Fitting an antibody to ribosomal protein uS17

An arginine sits on a strand of uS17, its long, charged side chain met by a methionine, a phenylalanine and a glutamate of the starting antibody. Around it, the site mixes charged and hydrophobic residues. The target is small ribosomal subunit protein uS17 from TACK group archaea, possibly just one domain of it, and the binder is an antibody Fv.

Target: MSLRKLPDYIVRDVNPPSSECNDKNCPWHGKINLRKGILEGEVISTKMTGTVTVLVEYLLYSKKYNRYERRRSKIHAHLPPCITVKEGDKVRIAEVRRLAKTVSHVVVGTLSKQS

Starting design: VH: QVQLQESGPGLVAPSQSLSITCTVSGFSLINSGDNWVRQPPGKGLEWLGMIDSDDFTEYNSALKSRLSISKDNSKSQVFLKMNSLHTDDTARYYCAREYFSNMAYWGQGTTVTVSS VL: DIVLTQSPASLSASVGETVTITCRASGNIDHLLAWYQQKQGKSPQLLVYYASILEDGVPSRFSGSGSGTQYSLKINSLQPDDFGSYYCQHYDSDPTFGGGTKLEIK

Modelled complex:
């Protein structure tokens, strides 16, 4: 089992996987292509097997106030078995091809706080 | 560790402008923001505005015409400016850094008194 | 703009008691609510976010709950260090604080 070498902007401050896995959709152990859509967010649900719900921030234009506003939305991301997360964890996710109707991202790993 | 320290003028006359500097050290994430919050004596917290890592700013709508938030990344400083001060602007002024969406890191605050 | 109404404005309780503080939003905020504690003379500290997730280092006797427009913070088995002021805050667009709840020792 070999780890992929991933670009620094993807792995900076990311905790490495805690185990090995055979998941073809794992960014570390599989061969899935990671797109440039890199996001960071908070895990708010781990209830679905193999998938986590991540809360991310974006800007939305408001016609009522004629300005951009910060909004949050939920993204479902594939969770490789080699990565352990819980609600409240901060994670980096990467855009990939559509893996399921509502899943187009994969968890790269948990973010470590600045040391 | 993320650390924040506010520095302000202490005493300011009405109708003048307030300028406060927040010096911030430590990690800042993309989409993270530095916020300004004030607290008048014996009263609650009031959010004033924020500036994020991409220079996007957002202001309390009731105060927007008097507020300006800017930063100098080379000095790791965030600035609050408030024009046309009233005695009601007397408060302790805090800067606070977001860890993701929530103000997880706060400075000690600096007291500004608006009085003639 | 979302208005947050906290209740009660002040509360007296004894060490060991369990208290609940409420926060009502003027519109649905879909769990985008945080709770802060401010001890006398100190800066605020984050306790809870996304309505129910505890910040790291916060004792488990604190718990947040709620959905839609109705949210609460519960403090089980009050300790001397828990007295102070508590603020709710929604943190989507146009973030605002509630008016606060002062928790005093009886």
């Amino acid at each position: 089992m070999s780890l992929r070498k991933l670009p620094d902007y993807i792995v900076r401050d990311v905790n490495p996987p805690s185990s090995e896995c055979n998941d073809k959709n794992c960014p570390w152990h599989g061969k899935i292509n990671l797109r440039k859509g890199i996001l960071e967010g908070e895990v708010i649900s781990t209830k679905m097997t193999g998938t986590v719900t991540v809360l991310v921030e974006y800007l939305l234009y408001s016609k009522k106030y004629n300005r951009y506003e910060r909004r949050r939305s939920k993204i479902h991301a594939h969770l490789p078995p080699c990565i352990t997360v819980k609600e409240g964890d901060k994670v980096r996710i990467a855009e990939v091809r559509r893996l399921a109707k509502t899943v187009s991202h994969v968890v790269v790993g948990t973010l470590s706080k600045q040391s | 560790q993320v650390q924040l320290q506010e520095s302000g003028p202490g005493l300011v006359a009405p109708s003048q402008s307030l300028s406060i500097t927040c010096t911030v050290s430590g990690f800042s994430l993309i989409n993270s923001g530095d916020n300004w919050v004030r607290q008048p004596p014996g009263k609650g917290l009031e959010w004033l505005g924020m500036i994020d890592s991409d220079d996007f700013t957002e202001y309390n709508s009731a105060l927007k015409s008097r507020l300006s938030i800017s930063k100098d990344n080379s000095k790791s400083q965030v600035f609050l400016k408030m024009n046309s001060l009233h005695t009601d602007d007397t408060a302790r002024y805090y800067c606070a850094r977001e860890y993701f969406s929530n103000m997880a890191y706060w400075g000690q605050g600096t007291t500004v008194t608006v009085s003639s | 703009d979302i208005v947050l109404t906290q209740s009660p404005a002040s509360l007296s309780a004894s060490v060991g008691e369990t208290v609940t503080i409420t926060c009502r939003a003027s519109g649905n905020i879909d769990h985008l609510l945080a709770w802060y504690q401010q001890k006398q003379g100190k800066s605020p500290q984050l306790l809870v976010y996304y309505a129910s997730i505890l910040e790291d280092g916060v004792p488990s006797r604190f718990s947040g709950s709620g959905s839609g427009t109705q949210y609460s913070l519960k403090i089980n088995s009050l300790q001397p260090d828990d007295f102070g002021s508590y603020y709710c805050q929604h943190y989507d667009s146009d973030p605002t604080f509630g008016g606060g709840t002062k928790l005093e020792i009886k």

HC and LC mark the antibody's heavy and light chains, each numbered sequentially, and residues without either label belong to the target. Every structure and binding effect here is computed, not measured. Each candidate is made from the best design so far and compared with it.

What does HC D52Y do in CDR-H2? Result: predicted affinity falls sharply. The aspartate has no steady contact with the target, and the tyrosine version yields no reliable complex. The contacts don't explain the drop, and the aspartate stays.

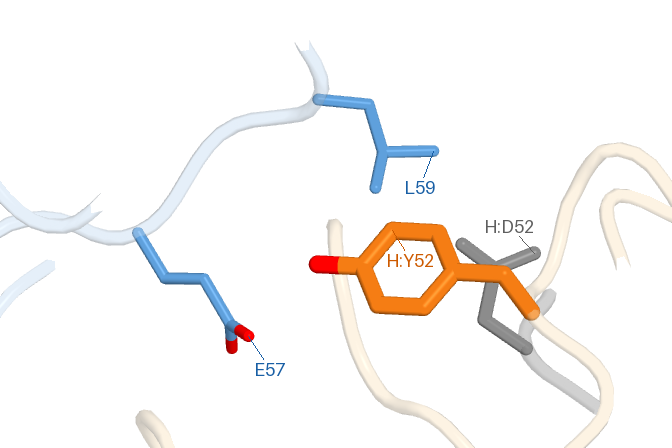
HC D52Y near target E57 and L59, with the old side chain gray, the new one orange and target residues blue. The close-ups each come from a single predicted structure, whose polar contacts are dashed; only those that persist from model to model count as bonds in the text.

How does LC I53V fare in CDR-L2? Result: predicted binding is much weaker. The isoleucine rests against I44, while the valine candidate has no dependable pose. Valine is one carbon smaller and may fill this hydrophobic contact less well.

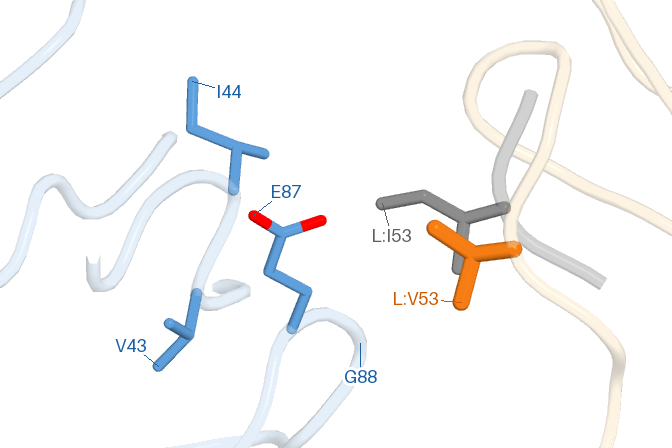
LC I53V with target V43, I44, E87 and G88.

What happens with LC Y91A in CDR-L3? Result: predicted affinity decreases greatly. The tyrosine hydrogen-bonds to R72 through its backbone, which alanine could also do, yet no convincing complex emerges. The ring may support the loop or help cradle the arginine.

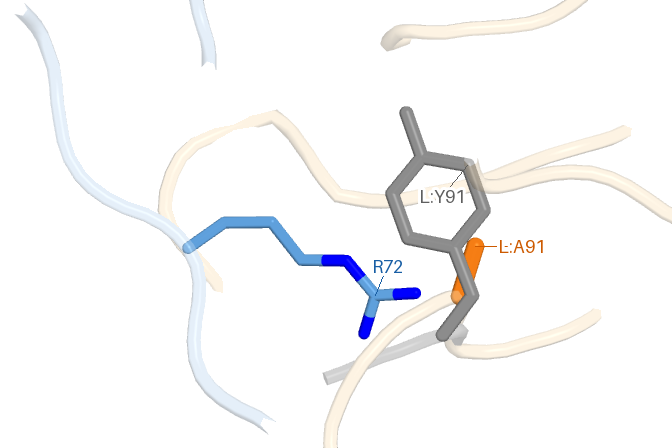
LC Y91A beside target R72, laid onto the earlier design's pose.

What about LC D92R, next door? Result: this replacement is expected to hurt badly. The aspartate forms a salt bridge with R71, and the arginine version cannot be placed with confidence. A positive charge facing R70, R71 and R72 probably turns attraction into repulsion.

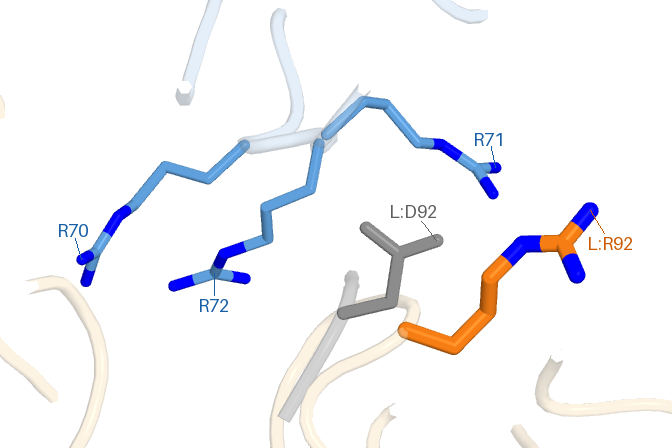
LC D92R with target R70, R71 and R72, laid onto the earlier design's pose.

How does HC F100K behave in CDR-H3? Result: predicted binding is greatly reduced. The phenylalanine lies across E40, G41, E42, K90 and L111. Lysine might seem suited to the glutamates, but its binding mode is unresolved. Glycine has no side chain, so this surface may favor a flat ring lying close to the strand.

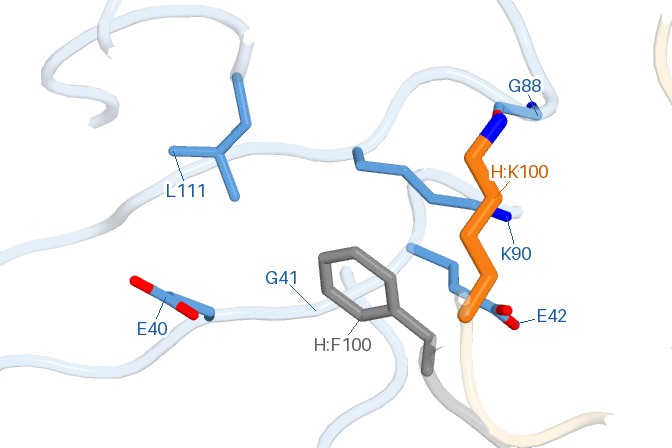
HC F100K with target E40, G41, E42, G88, K90 and L111, laid onto the earlier design's pose.

And the uncharged HC F100Q? Result: predicted affinity drops steeply. Glutamine also leaves the pose uncertain. Since charged and neutral replacements both lose, the missing ring is a likelier cause than charge alone.

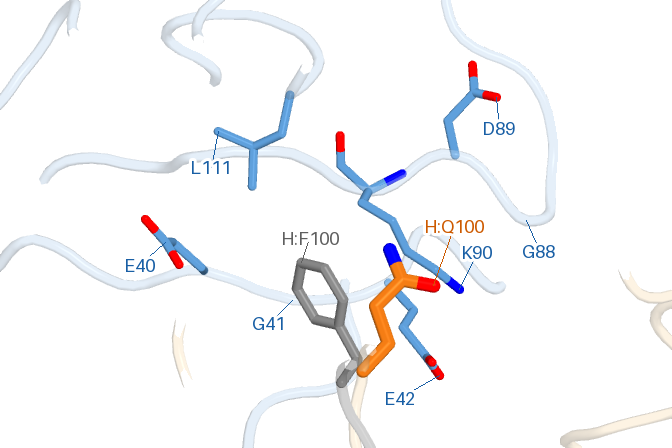
HC F100Q with target E40, G41, E42, G88, D89, K90 and L111, laid onto the earlier design's pose.

What does HC F56Y change in CDR-H2? Result: predicted binding is far weaker. The phenylalanine nestles against L59, Y68 and R70, whereas the tyrosine version has no trustworthy placement. Its added hydroxyl may lack room or a polar partner. The starting design remains the best so far.

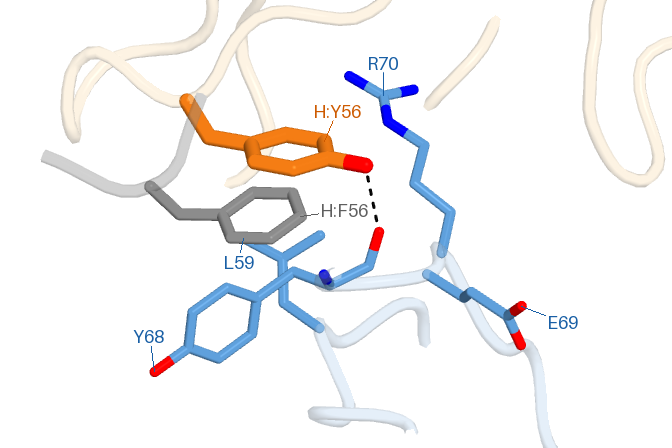
HC F56Y with target L59, Y68, E69 and R70.

What comes of LC Y49T, in the framework beside CDR-L2? Result: predicted affinity rises. The tyrosine hydrogen-bonds to K90 and the backbone of G88, while the threonine bonds to E42 instead. LC D56 gains a salt bridge with K86, and HC F100 loses touch with E42. The smaller side chain may let the surfaces settle together differently. This replacement is carried forward.

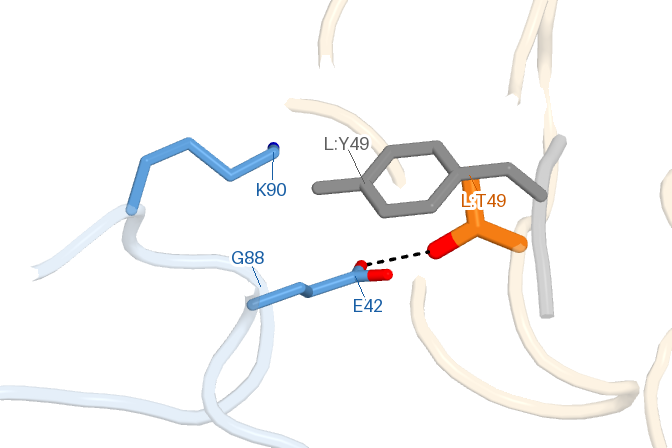
LC Y49T with target E42, G88 and K90.

How does HC Y99W fare in CDR-H3? Result: predicted binding is stronger. The tyrosine leans on K90 and K113, and tryptophan keeps both while reaching L111 and S112. Its broader ring plausibly covers more of the lysines' hydrocarbon stems and the loop. HC N31 also gains a hydrogen bond to E40, and HC Y105 settles against K113. The best design so far now carries LC Y49T + HC Y99W.

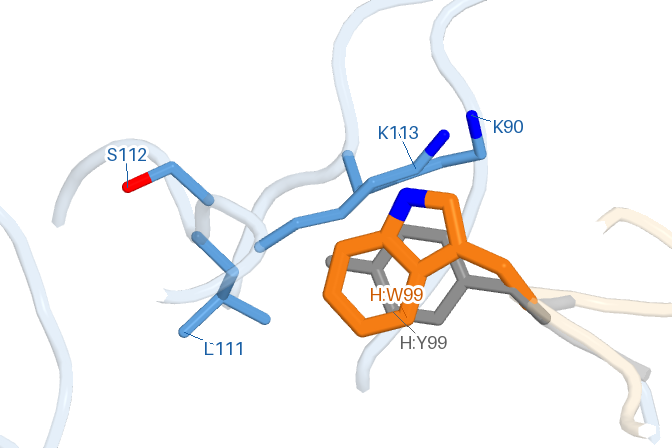
HC Y99W with target K90, L111, S112 and K113.

What is the effect of HC M50D in CDR-H2? Result: predicted affinity decreases. Methionine packs against R70, and aspartate forms a salt bridge with it instead. HC V2 picks up a contact with Q114, but HC F56 loses its contact with R70. The new charge pair may not repay the lost packing and the cost of shedding water. Methionine stays.

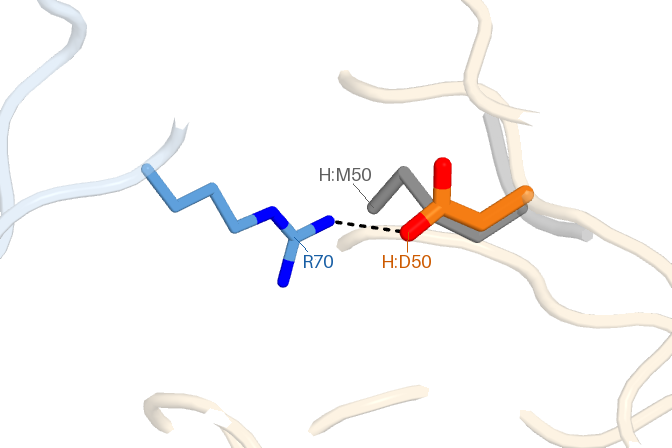
HC M50D beside target R70.

What happens with HC W99Q? Result: predicted binding is much reduced. Tryptophan's spread over K90 and L111 through K113 gives way to an ill-defined complex. With tryptophan ahead of tyrosine and glutamine far behind tryptophan, aromatic surface seems to be what counts here.

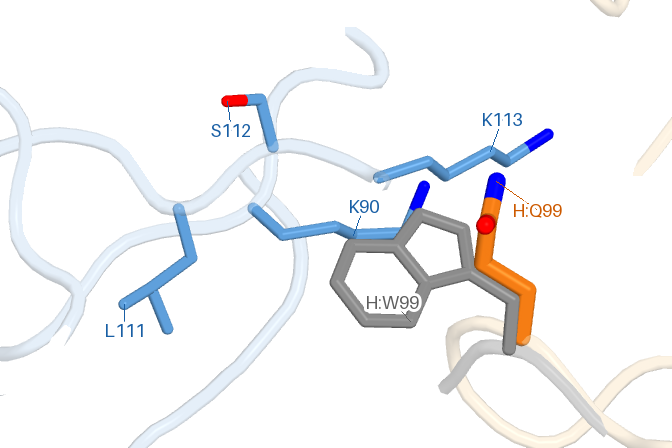
HC W99Q with target K90, L111, S112 and K113, laid onto the earlier design's pose.

How does HC N31D play out in CDR-H1? Result: it is expected to hurt binding. Asparagine hydrogen-bonds to E40, while aspartate only grazes Q114. The replacement swaps a hydrogen-bond donor for a negative charge, which the glutamate probably repels, and it is set aside.

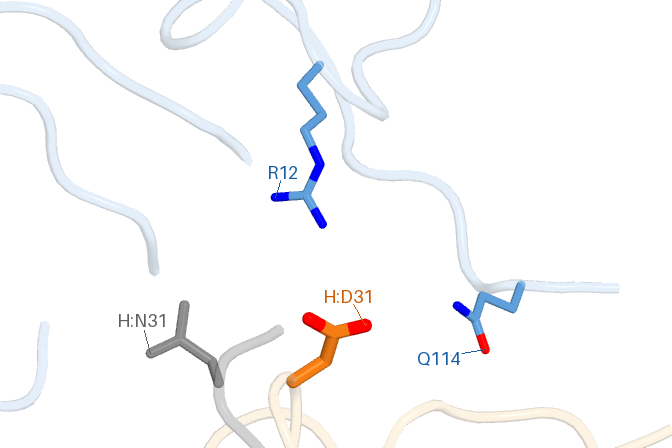
HC N31D with target R12 and Q114, the old binder laid onto the new pose.

And HC N31H at the same position? Result: predicted binding is essentially unchanged. Histidine keeps the hydrogen bond to E40 and also rests against it, while LC I53 gains contact with G88. Like asparagine, and unlike aspartate, it can donate a hydrogen bond, which may explain the tie. Asparagine is retained.

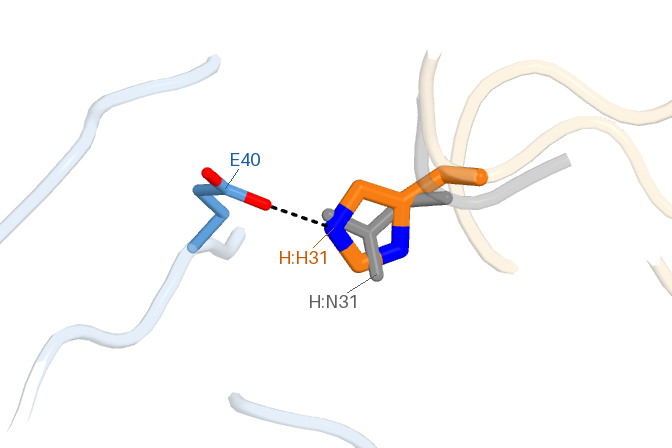
HC N31H beside target E40.

What does LC Y50R do in CDR-L2? Result: predicted affinity holds about level. Tyrosine covers I44 and L55. Arginine keeps I44, gives up L55, and both packs against E42 and forms a salt bridge with it. Elsewhere, HC V2 makes a backbone hydrogen bond with S115, LC I53 reaches G88, and HC S101 switches its hydrogen bond from R72 to R70, while HC M50 and HC F56 come away from R70. Gains and losses appear to cancel, and tyrosine stays.

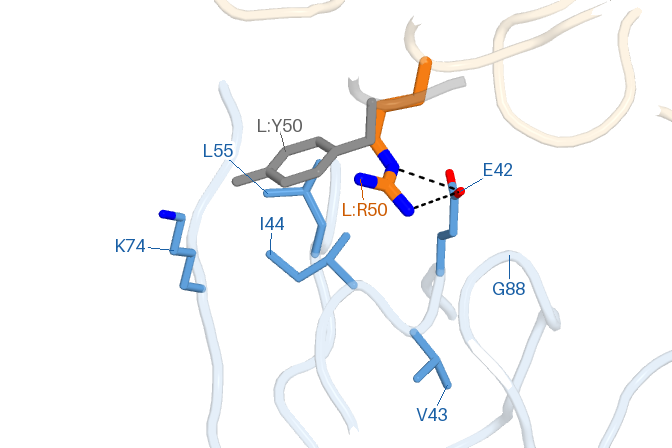
LC Y50R with target E42, V43, I44, L55, K74 and G88.

How does HC D52Y fare alongside LC Y49T + HC Y99W? Result: predicted binding is improved. Where aspartate has no lasting contact, tyrosine reaches E57 with a hydrogen bond, although R70 loses its packing with HC M50 and a salt bridge with HC E58. The same replacement is predicted to hurt badly in the starting design, so its value depends on context. The earlier changes may position the loop so that the ring fits, though neither is tested alone with it. The tyrosine is kept.

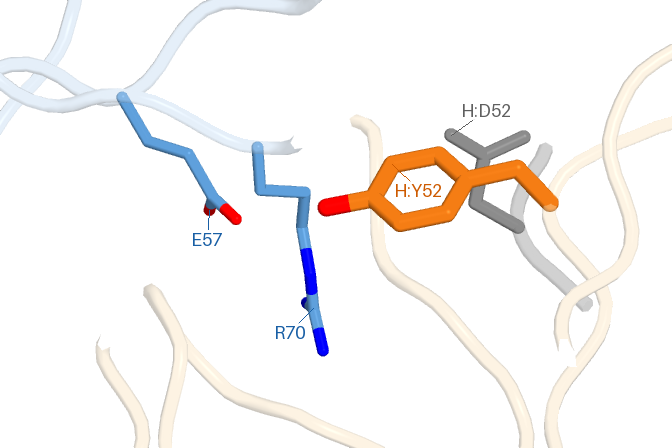
HC D52Y with target E57 and R70.

The best design overall is LC Y49T + HC Y99W + HC D52Y, with a confidently modelled interface and far stronger predicted binding than the start.

Final design: VH: QVQLQESGPGLVAPSQSLSITCTVSGFSLINSGDNWVRQPPGKGLEWLGMIYSDDFTEYNSALKSRLSISKDNSKSQVFLKMNSLHTDDTARYYCAREWFSNMAYWGQGTTVTVSS VL: DIVLTQSPASLSASVGETVTITCRASGNIDHLLAWYQQKQGKSPQLLVTYASILEDGVPSRFSGSGSGTQYSLKINSLQPDDFGSYYCQHYDSDPTFGGGTKLEIK

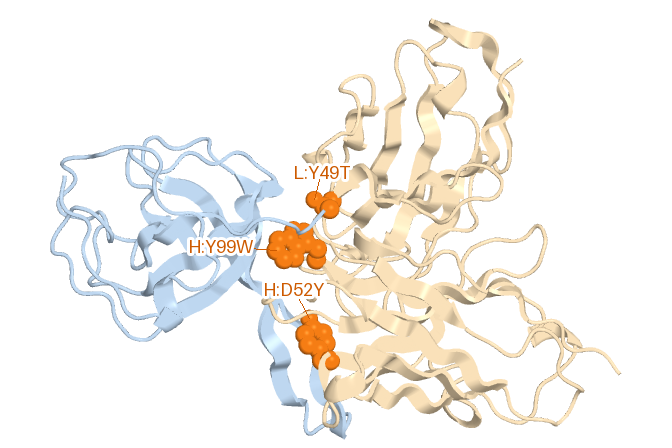
The whole final complex, target pale blue and binder pale orange, with side chains that differ from the start as orange spheres.

For this target, the predictions favor rings and hydrophobic side chains at the main contacts: tryptophan at HC 99 across K90 and the L111–K113 loop, phenylalanine at HC 100 over G41 and its neighbors, phenylalanine at HC 56 against L59, Y68 and R70, tyrosine at LC 91 beside R72, and isoleucine at LC 53 on I44. At LC 50, tyrosine and arginine do about equally well.

They also favor hydrogen-bond donors near the target's glutamates: threonine at LC 49 for E42, asparagine or histidine at HC 31 near E40, and, with the other kept replacements present, tyrosine at HC 52 for E57. They weigh against lysine or glutamine in place of the CDR-H3 rings where tried, shrinking LC 53 or LC 91, a hydroxyl at HC 56, aspartate at HC 31 or HC 50, and arginine at LC 92, where aspartate better suits the target's run of arginines.